# Fitting a small helical binder to a single-stranded DNA-binding protein

How do you grip a surface that mixes flexible charged side chains with exposed hydrophobic ones? This site, on a single-stranded DNA-binding protein from an unclassified Fusobacterium, offers lysines and arginines, a few acids, two aromatic rings and a valine. A binder has to match both charge and shape.

The target sequence: MKLNNVNLIGRLTWDPEFNMSQSGSDYCKFSIAVNRPFKTDEADFIKCVAFGVKADIIKKYVHKGDRVGVSGRLQMGRYKIKDETRITYSVVVEAIELLSPKNKEIAQTNNDSWDDEDFPFL

The starting 94-residue minibinder: SMKRLIKREMYRLMRRVLEDIMREYSDNEFLVEDAEEALEDLEELFAGGGDVDERELSRIADDVYSIIYEIGDDEKMDRYAKRLLELERRLLAQ

Predicted structure:
């Protein structure tokens, strides 16, 4: 048995990024803002990636500004820039839960810190 | 059962994919190590002979998708990933 668990609650900072099948992998990449304890105006931005069916769910239901619960594992990624190997870390999503009410049409009253839009109506 | 048949197809596909990765990318120690670990996990999961935990199988499938993602441009691996996703969708749709 292996122990590698990450559990986070955060808000998506942008719409999820999707890539389709050029390389043969369907995936979804997104970032969540996780508030620091006792400093609600500061956040850590945690990179997440989802594959398979989990990517399908995120594609359909999860957008910029949504609050989600993410459960998964921490994974190191390796990539090359100009012959140098670079290392990055992300959370590979095992489970995701949408915690926000679905308010895409008219419910927004321009509350400050969520979105750049003035009025989400119409 | 239908779920048991799907799980067995996923096993056979993932085993084939991981073995192909280890063979075709043998000069990339990170891909080989990742593929070997995923294959060990896969074999351990199925060694019990009983009903296979769907969450653990999905976790191993994520390892396979992640390795294919790291490979990047490979049309055969793309087809493998698509086929595996079709099986996983059927397994979890119930």
């Amino acid at each position: 048995m292996k122990l590698n668990n990450v559990n986070l609650i955060g808000r998506l900072t942008w719409d999820p990024e999707f890539n389709m099948s050029q390389s043969g992998s369907d995936y979804c990449k997104f970032s969540i803002a996780v508030n620091r304890p006792f400093k609600t105006d500061e956040a850590d931005f945690i990179k997440c990636v989802a594959f398979g069916v989990k990517a399908d769910i995120i594609k359909k239901y999860v957008h910029k500004g949504d609050r989600v619960g993410v459960s998964g594992r921490l994974q190191m990624g390796r990539y090359k820039i100009k012959d140098e190997t670079r290392i990055t870390y992300s959370v590979v999503v095992e489970a995701i839960e949408l915690l926000s009410p679905k308010n895409k049409e008219i419910a927004q009253t321009n509350n400050d810190s969520w979105d750049d839009e003035d009025f989400p109506f119409l | 059962s239908m779920k048991r048949l799907i799980k067995r197809e996923m096993y056979r596909l993932m085993r084939r994919v991981l073995e192909d990765i280890m063979r075709e990318y043998s000069d990339n120690e990170f891909l080989v190590e990742d593929a070997e670990e995923a294959l060990e996990d896969l074999e351990e999961l199925f060694a019990g002979g009983g009903d296979v935990d769907e969450r653990e199988l999905s976790r191993i499938a994520d390892d396979v998708y992640s390795i294919i993602y790291e490979i990047g441009d490979d049309e055969k691996m793309d087809r493998y990933a698509k086929r595996l996703l079709e099986l996983e969708r059927r397994l979890l749709a119930q």

Every structure and binding outcome here is computed, not measured.

Initially, binder helix 2 pairs acids with the target's K2 and R78. Helix 3 covers the target's F51 and Y27 amid several salt bridges, and helix 4 rests on the target's V53. A script picks the mutations, building each variant on the running best.

## 1. Does E37D+D62E+D74S weaken the interaction?

No, the predicted interaction is essentially unaffected. The shorter D37 keeps its salt bridge to the target's K2, while the longer E62 rests against the target's K54 without pairing charges. Binder position 74 has no steady contact either way. A few other contacts vanish at little apparent cost, and the starting design stays.

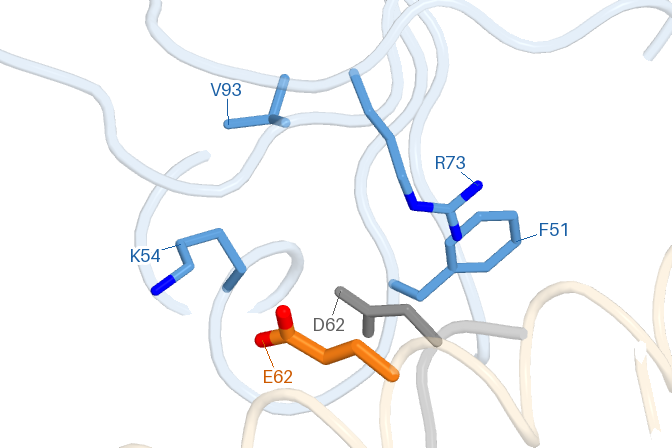
D62E near target F51, K54 and R73, with the old side chain gray, the new one orange and target residues blue. These views use one predicted model apiece and draw its polar contacts as dashes; the text follows the consensus of the predictions, so the two can differ.

## 2. Is binding stronger or weaker with R59H+S66L+L85Y?

Weaker, by prediction, and the binder finds no reliable placement. Originally, R59 pairs with the target's E94, S66 hydrogen-bonds to its Q75, and L85 lies on its D26, G52 and V53. Lost polar partners or added bulk could each be responsible.

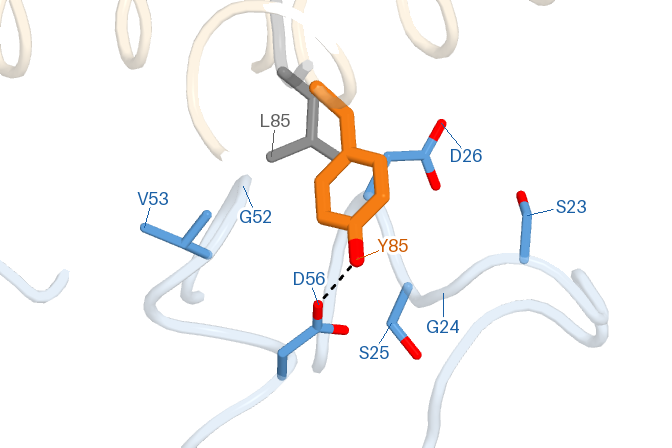
L85Y near target D26, G52 and V53.

## 3. Does L85Y+E88D reduce affinity?

Yes, predicted affinity seems to fall sharply, again without a dependable pose. Tyrosine may crowd the binder's L85 site, while aspartate may be too short to reproduce E88's contacts with the target's V53 and K54. Neither mutation is tested alone.

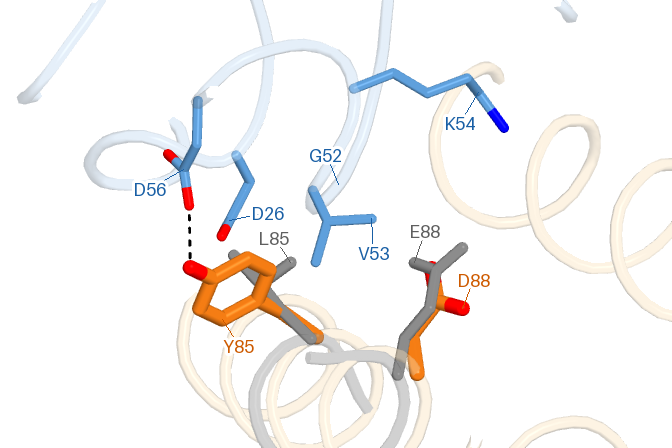
L85Y and E88D near target G52, V53 and K54.

## 4. What happens to binding with N28D+S58D?

Binding probably improves in the model. On helix 3, D58 turns serine's hydrogen bond with the target's K54 into a salt bridge. The binder's loop residue 28 makes no steady contact before or after. Extra negative charge plausibly suits this basic surface, although some contacts with the target's R78 and V53 disappear. Both mutations carry forward.

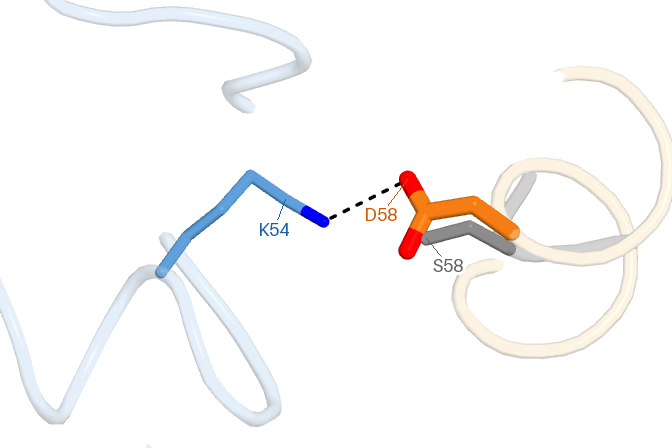
S58D beside target K54.

## 5. Does E56A+D78Y+L85R bind more tightly than the running best?

No, predicted binding is weaker. R85 gains a salt bridge to the target's D56 and a hydrogen bond to its S25 backbone, but gives up leucine's packing on its V53. Binder position 78 only grazes the target, and 56 has no steady contact. Hydrophobic packing may be worth more here than the new polar bonds.

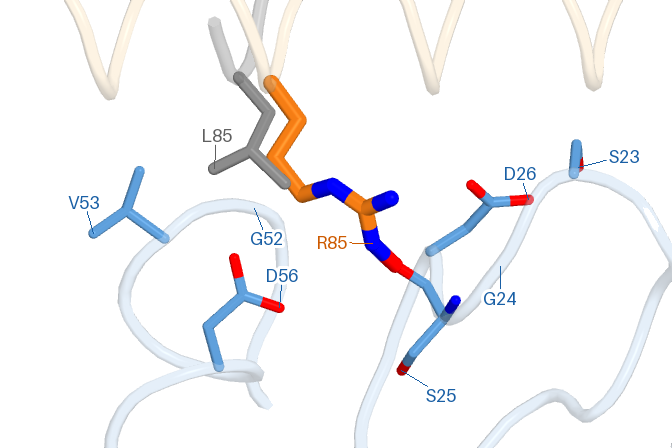
L85R among target S25, G52, V53 and D56.

## 6. Does Y65H+E75L weaken the interaction?

Yes, the predicted interaction weakens greatly. The binder's Y65 covers the target's F51 and G52, whereas the smaller, more polar histidine reaches only F51. Glycine leaves backbone exposed, which a broad ring may cover better. Binder position 75 makes no steady contact, though an indirect effect remains possible.

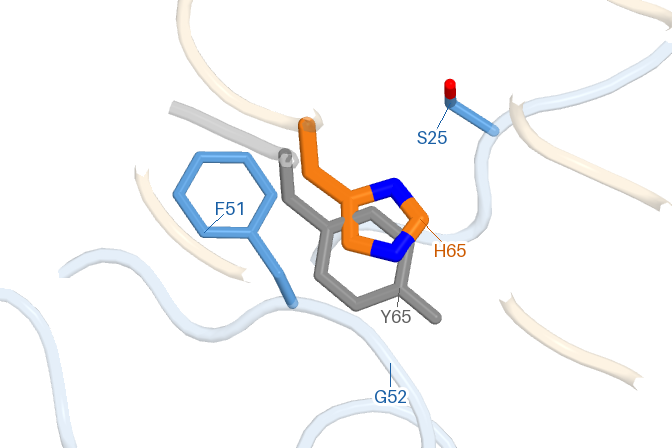
Y65H beside target F51 and G52.

## 7. Is binding stronger or weaker with E37Q+D62E+L85W?

Much weaker in the prediction, with no trustworthy pose. Q37 removes the charge that pairs with the target's K2, and E62 lengthens a partner of its K54, a change tolerated earlier. Tryptophan may simply be too big where the binder's L85 meets the target's G52 and V53.

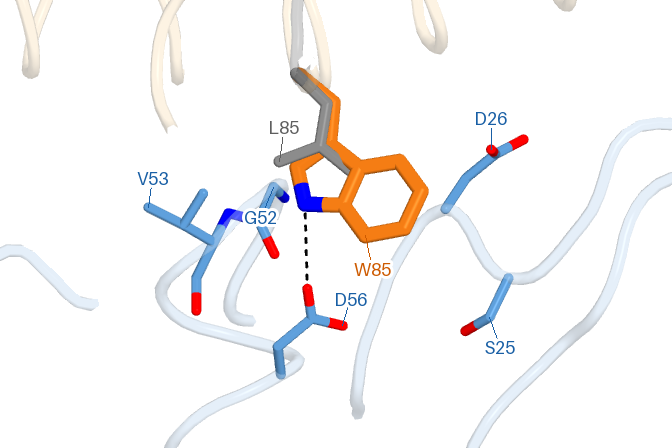
L85W near target G52, V53 and D56.

## 8. Does D41E+R55Y+S66H reduce affinity?

Yes, computed affinity seems to decrease. E41 loses aspartate's salt bridge to the target's K2. H66 packs against the target's F51 and Q75 but lacks serine's hydrogen bond to Q75. New contacts, including a hydrogen bond from the binder's Y55 to the target's E94, apparently fail to compensate.

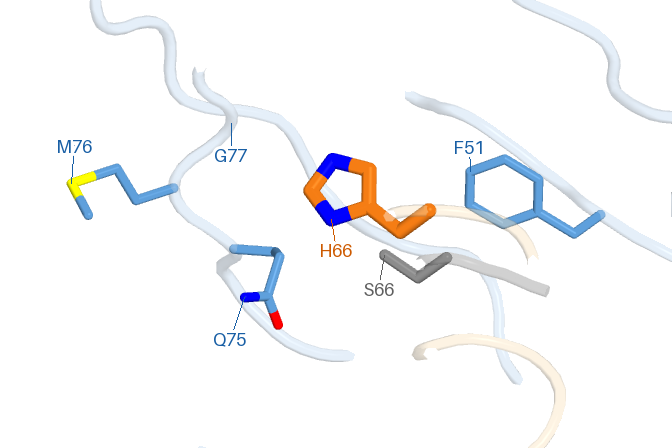
S66H beside target F51 and Q75.

## 9. What happens to binding with D34M?

Modelled binding probably improves, and here a single mutation earns the credit. The binder's D34 has no steady partner in the running best, and methionine merely brushes the target's Q75. Elsewhere, binder D28 now pairs with target R78, binder F30 packs on target M76, and binder E70 meets target G77. Replacing an unpaired charge may let this region settle closer. D34M carries forward.

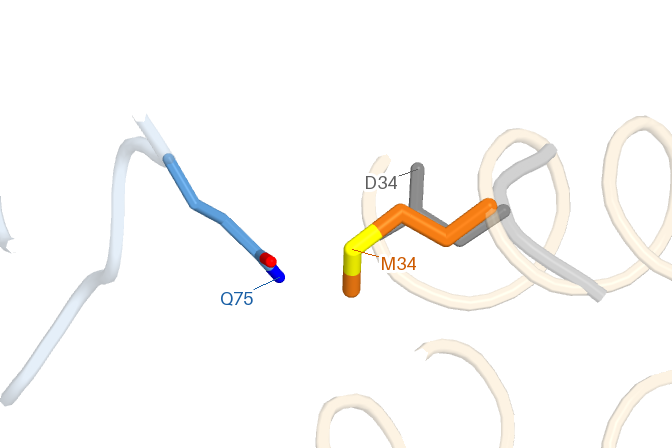
D34M near target Q75.

## 10. Does L31F+E88L bind more tightly than the running best?

No, predicted binding is far weaker. F31 skims the target's R78, as leucine does, and L88 packs more fully on the target's V53 than glutamate does. However, the binder's L85 loses V53, and its E70 loses the salt bridge and packing with R78. The mutations may shift how the helices sit.

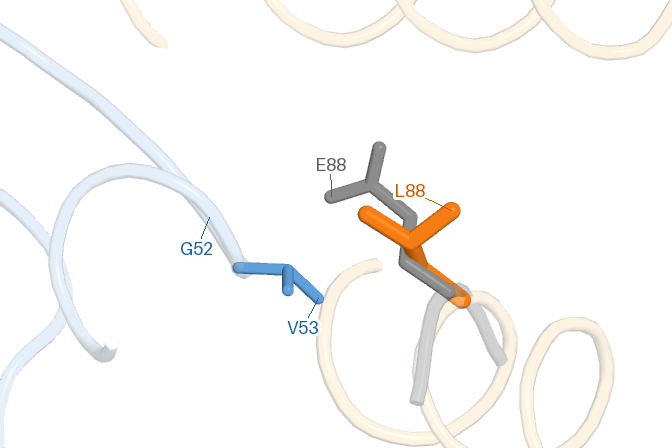
E88L beside target G52 and V53.

## 11. Does E70S weaken the interaction?

Yes, it weakens the predicted interaction. The binder's E70 packs on the target's G77 and R78, hydrogen-bonds to R78's backbone and pairs with its charge. Serine, short and neutral, hardly reaches R78, and the binder's E37 also loses the target's K2. This lone mutation suggests that glutamate's reach and charge matter.

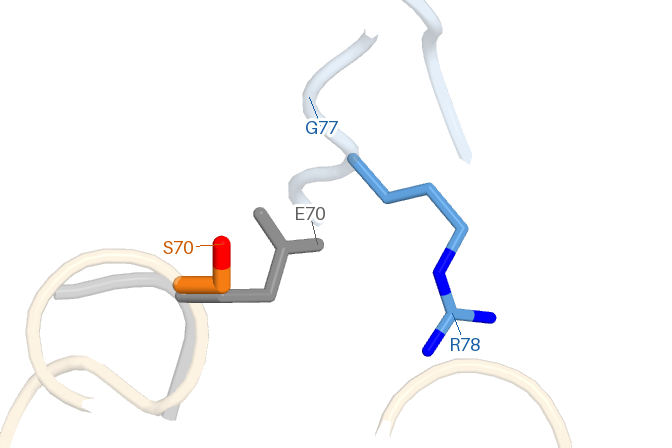
E70S beside target G77 and R78.

## 12. Is binding stronger or weaker with K3R?

Neither, as the predictions are about equal. Both side chains are positive, and neither makes steady contact from this spot on binder helix 1. K3R is not kept.

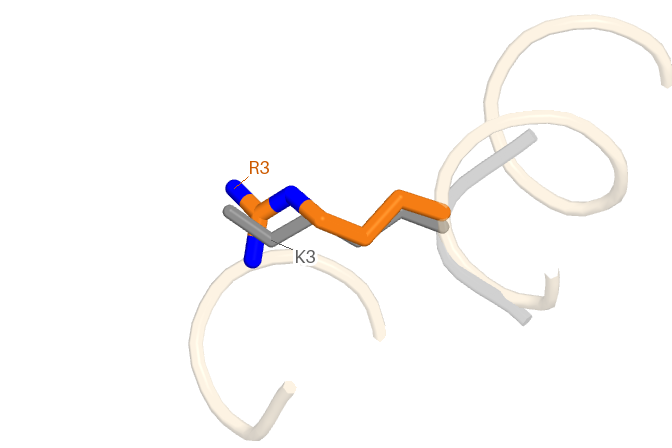
K3R, with no target residue close enough to draw.

## 13. Does D58S+I60V+L92V reduce affinity?

No, predicted affinity seems to increase. S58 returns to hydrogen-bonding with the target's K54, so the salt bridge from this position looks dispensable. V92 packs on the target's V53, where leucine has no steady contact in the running best, and the binder's E88 joins it. Binder position 60 stays off the interface. Smaller side chains may seat helix 4 better, but the credit cannot be divided. All three carry forward.

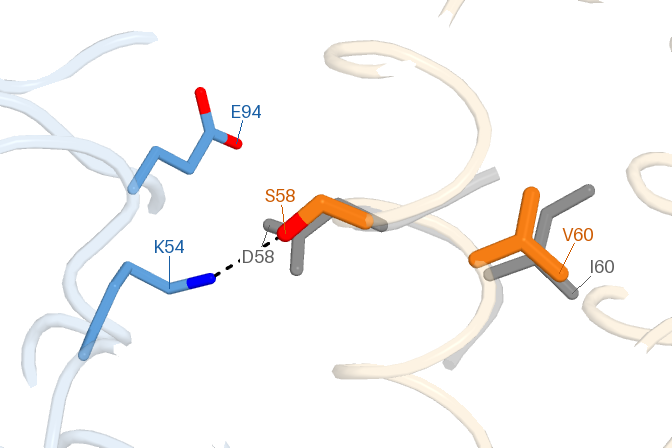
D58S and I60V, with target K54 and E94.

## 14. What happens to binding with V17T+L31I+E37D?

Binding probably stays level in the model. This time the shorter D37 loses the salt bridge to the target's K2, without apparent penalty. The binder's I31 grazes the target's R78 just as leucine does, and position 17 is off the interface. Nothing is kept.

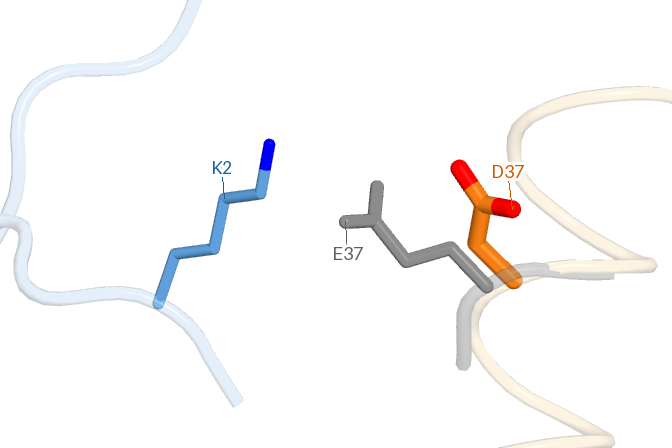
E37D near target K2.

## 15. Does E9Q+E24L+L31I bind more tightly than the running best?

No, predicted binding is essentially unchanged, so the running best stays. The two helix 1 mutations remove charges with no steady target partner, and the binder's I31 again only brushes the target's R78.

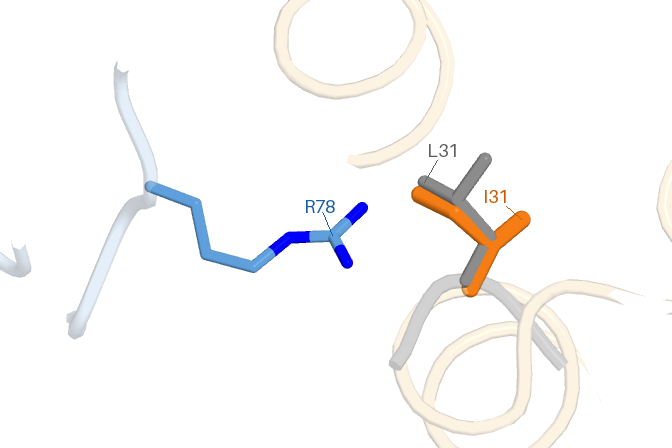
L31I near target R78.

## 16. Does L31I+E37D+R55K weaken the interaction?

No, the modelled interaction is about the same, and the running best remains. I31 keeps its glancing contact with the target's R78, and K55, like arginine, has no steady partner. D37 again drops the target's K2, suggesting that this salt bridge contributes little.

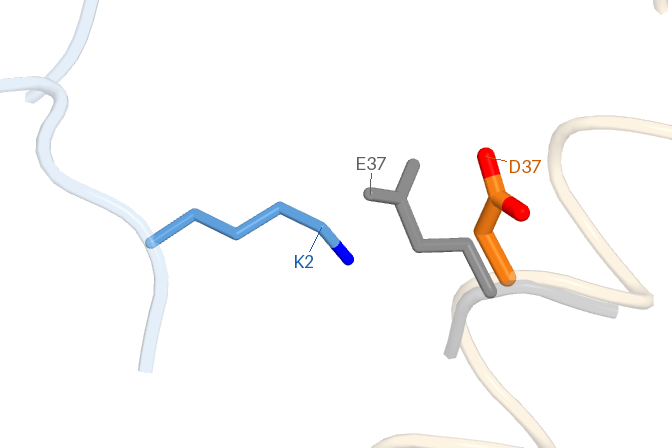
E37D and target K2.

## 17. Is binding stronger or weaker with E37Q+D74A+V92L?

Weaker, according to the prediction. Q37 loses the target's K2, but so does the tolerated D37. L92 still packs on the target's V53, and binder position 74 stays clear. The contacts do not explain the drop, though the lost charge or leucine's bulk might contribute.

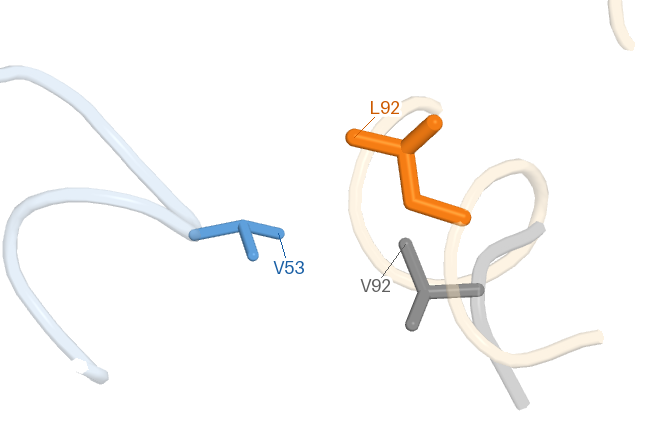
V92L beside target V53.

## What this target wants

The best design is variant 13, which differs from the start by N28D+D34M+I60V+L92V. It has a confidently modelled interface and far better predicted binding than the start.

Its sequence: SMKRLIKREMYRLMRRVLEDIMREYSDDEFLVEMAEEALEDLEELFAGGGDVDERELSRVADDVYSIIYEIGDDEKMDRYAKRLLELERRLVAQ

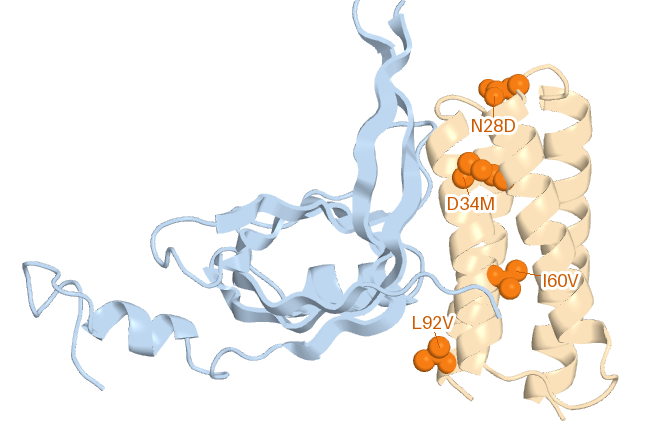
The final complex, with the target pale blue, the binder pale orange and side chains that differ from the start as orange spheres.

The predictions favor an aromatic center on binder helix 3: Y65 over the target's F51 and G52, and Y69 over its Y27, K29 and F51. Between them, the small, polar S66 hydrogen-bonds to the target's Q75. On helix 4, they favor moderate hydrophobic side chains, L85 and V92, against the target's V53, with E88 alongside.

Around this center, the modelled charges complement the target's. Binder E70 and D28 hold target R78, with F30 packing beside them and uncharged M34 nearby. Binder acids D62, D63 and D41 meet target K54, R73 and K2 respectively, while binder R59 and R89 meet target E94 and D56. Serine suffices at binder position 58, and 37 tolerates either acid.

The clearest change to avoid is trimming E70 to serine. The predictions also disfavor variants that enlarge binder positions 85 or 66, shrink Y65, replace E88 or neutralize E37, although each of those changes comes bundled with others.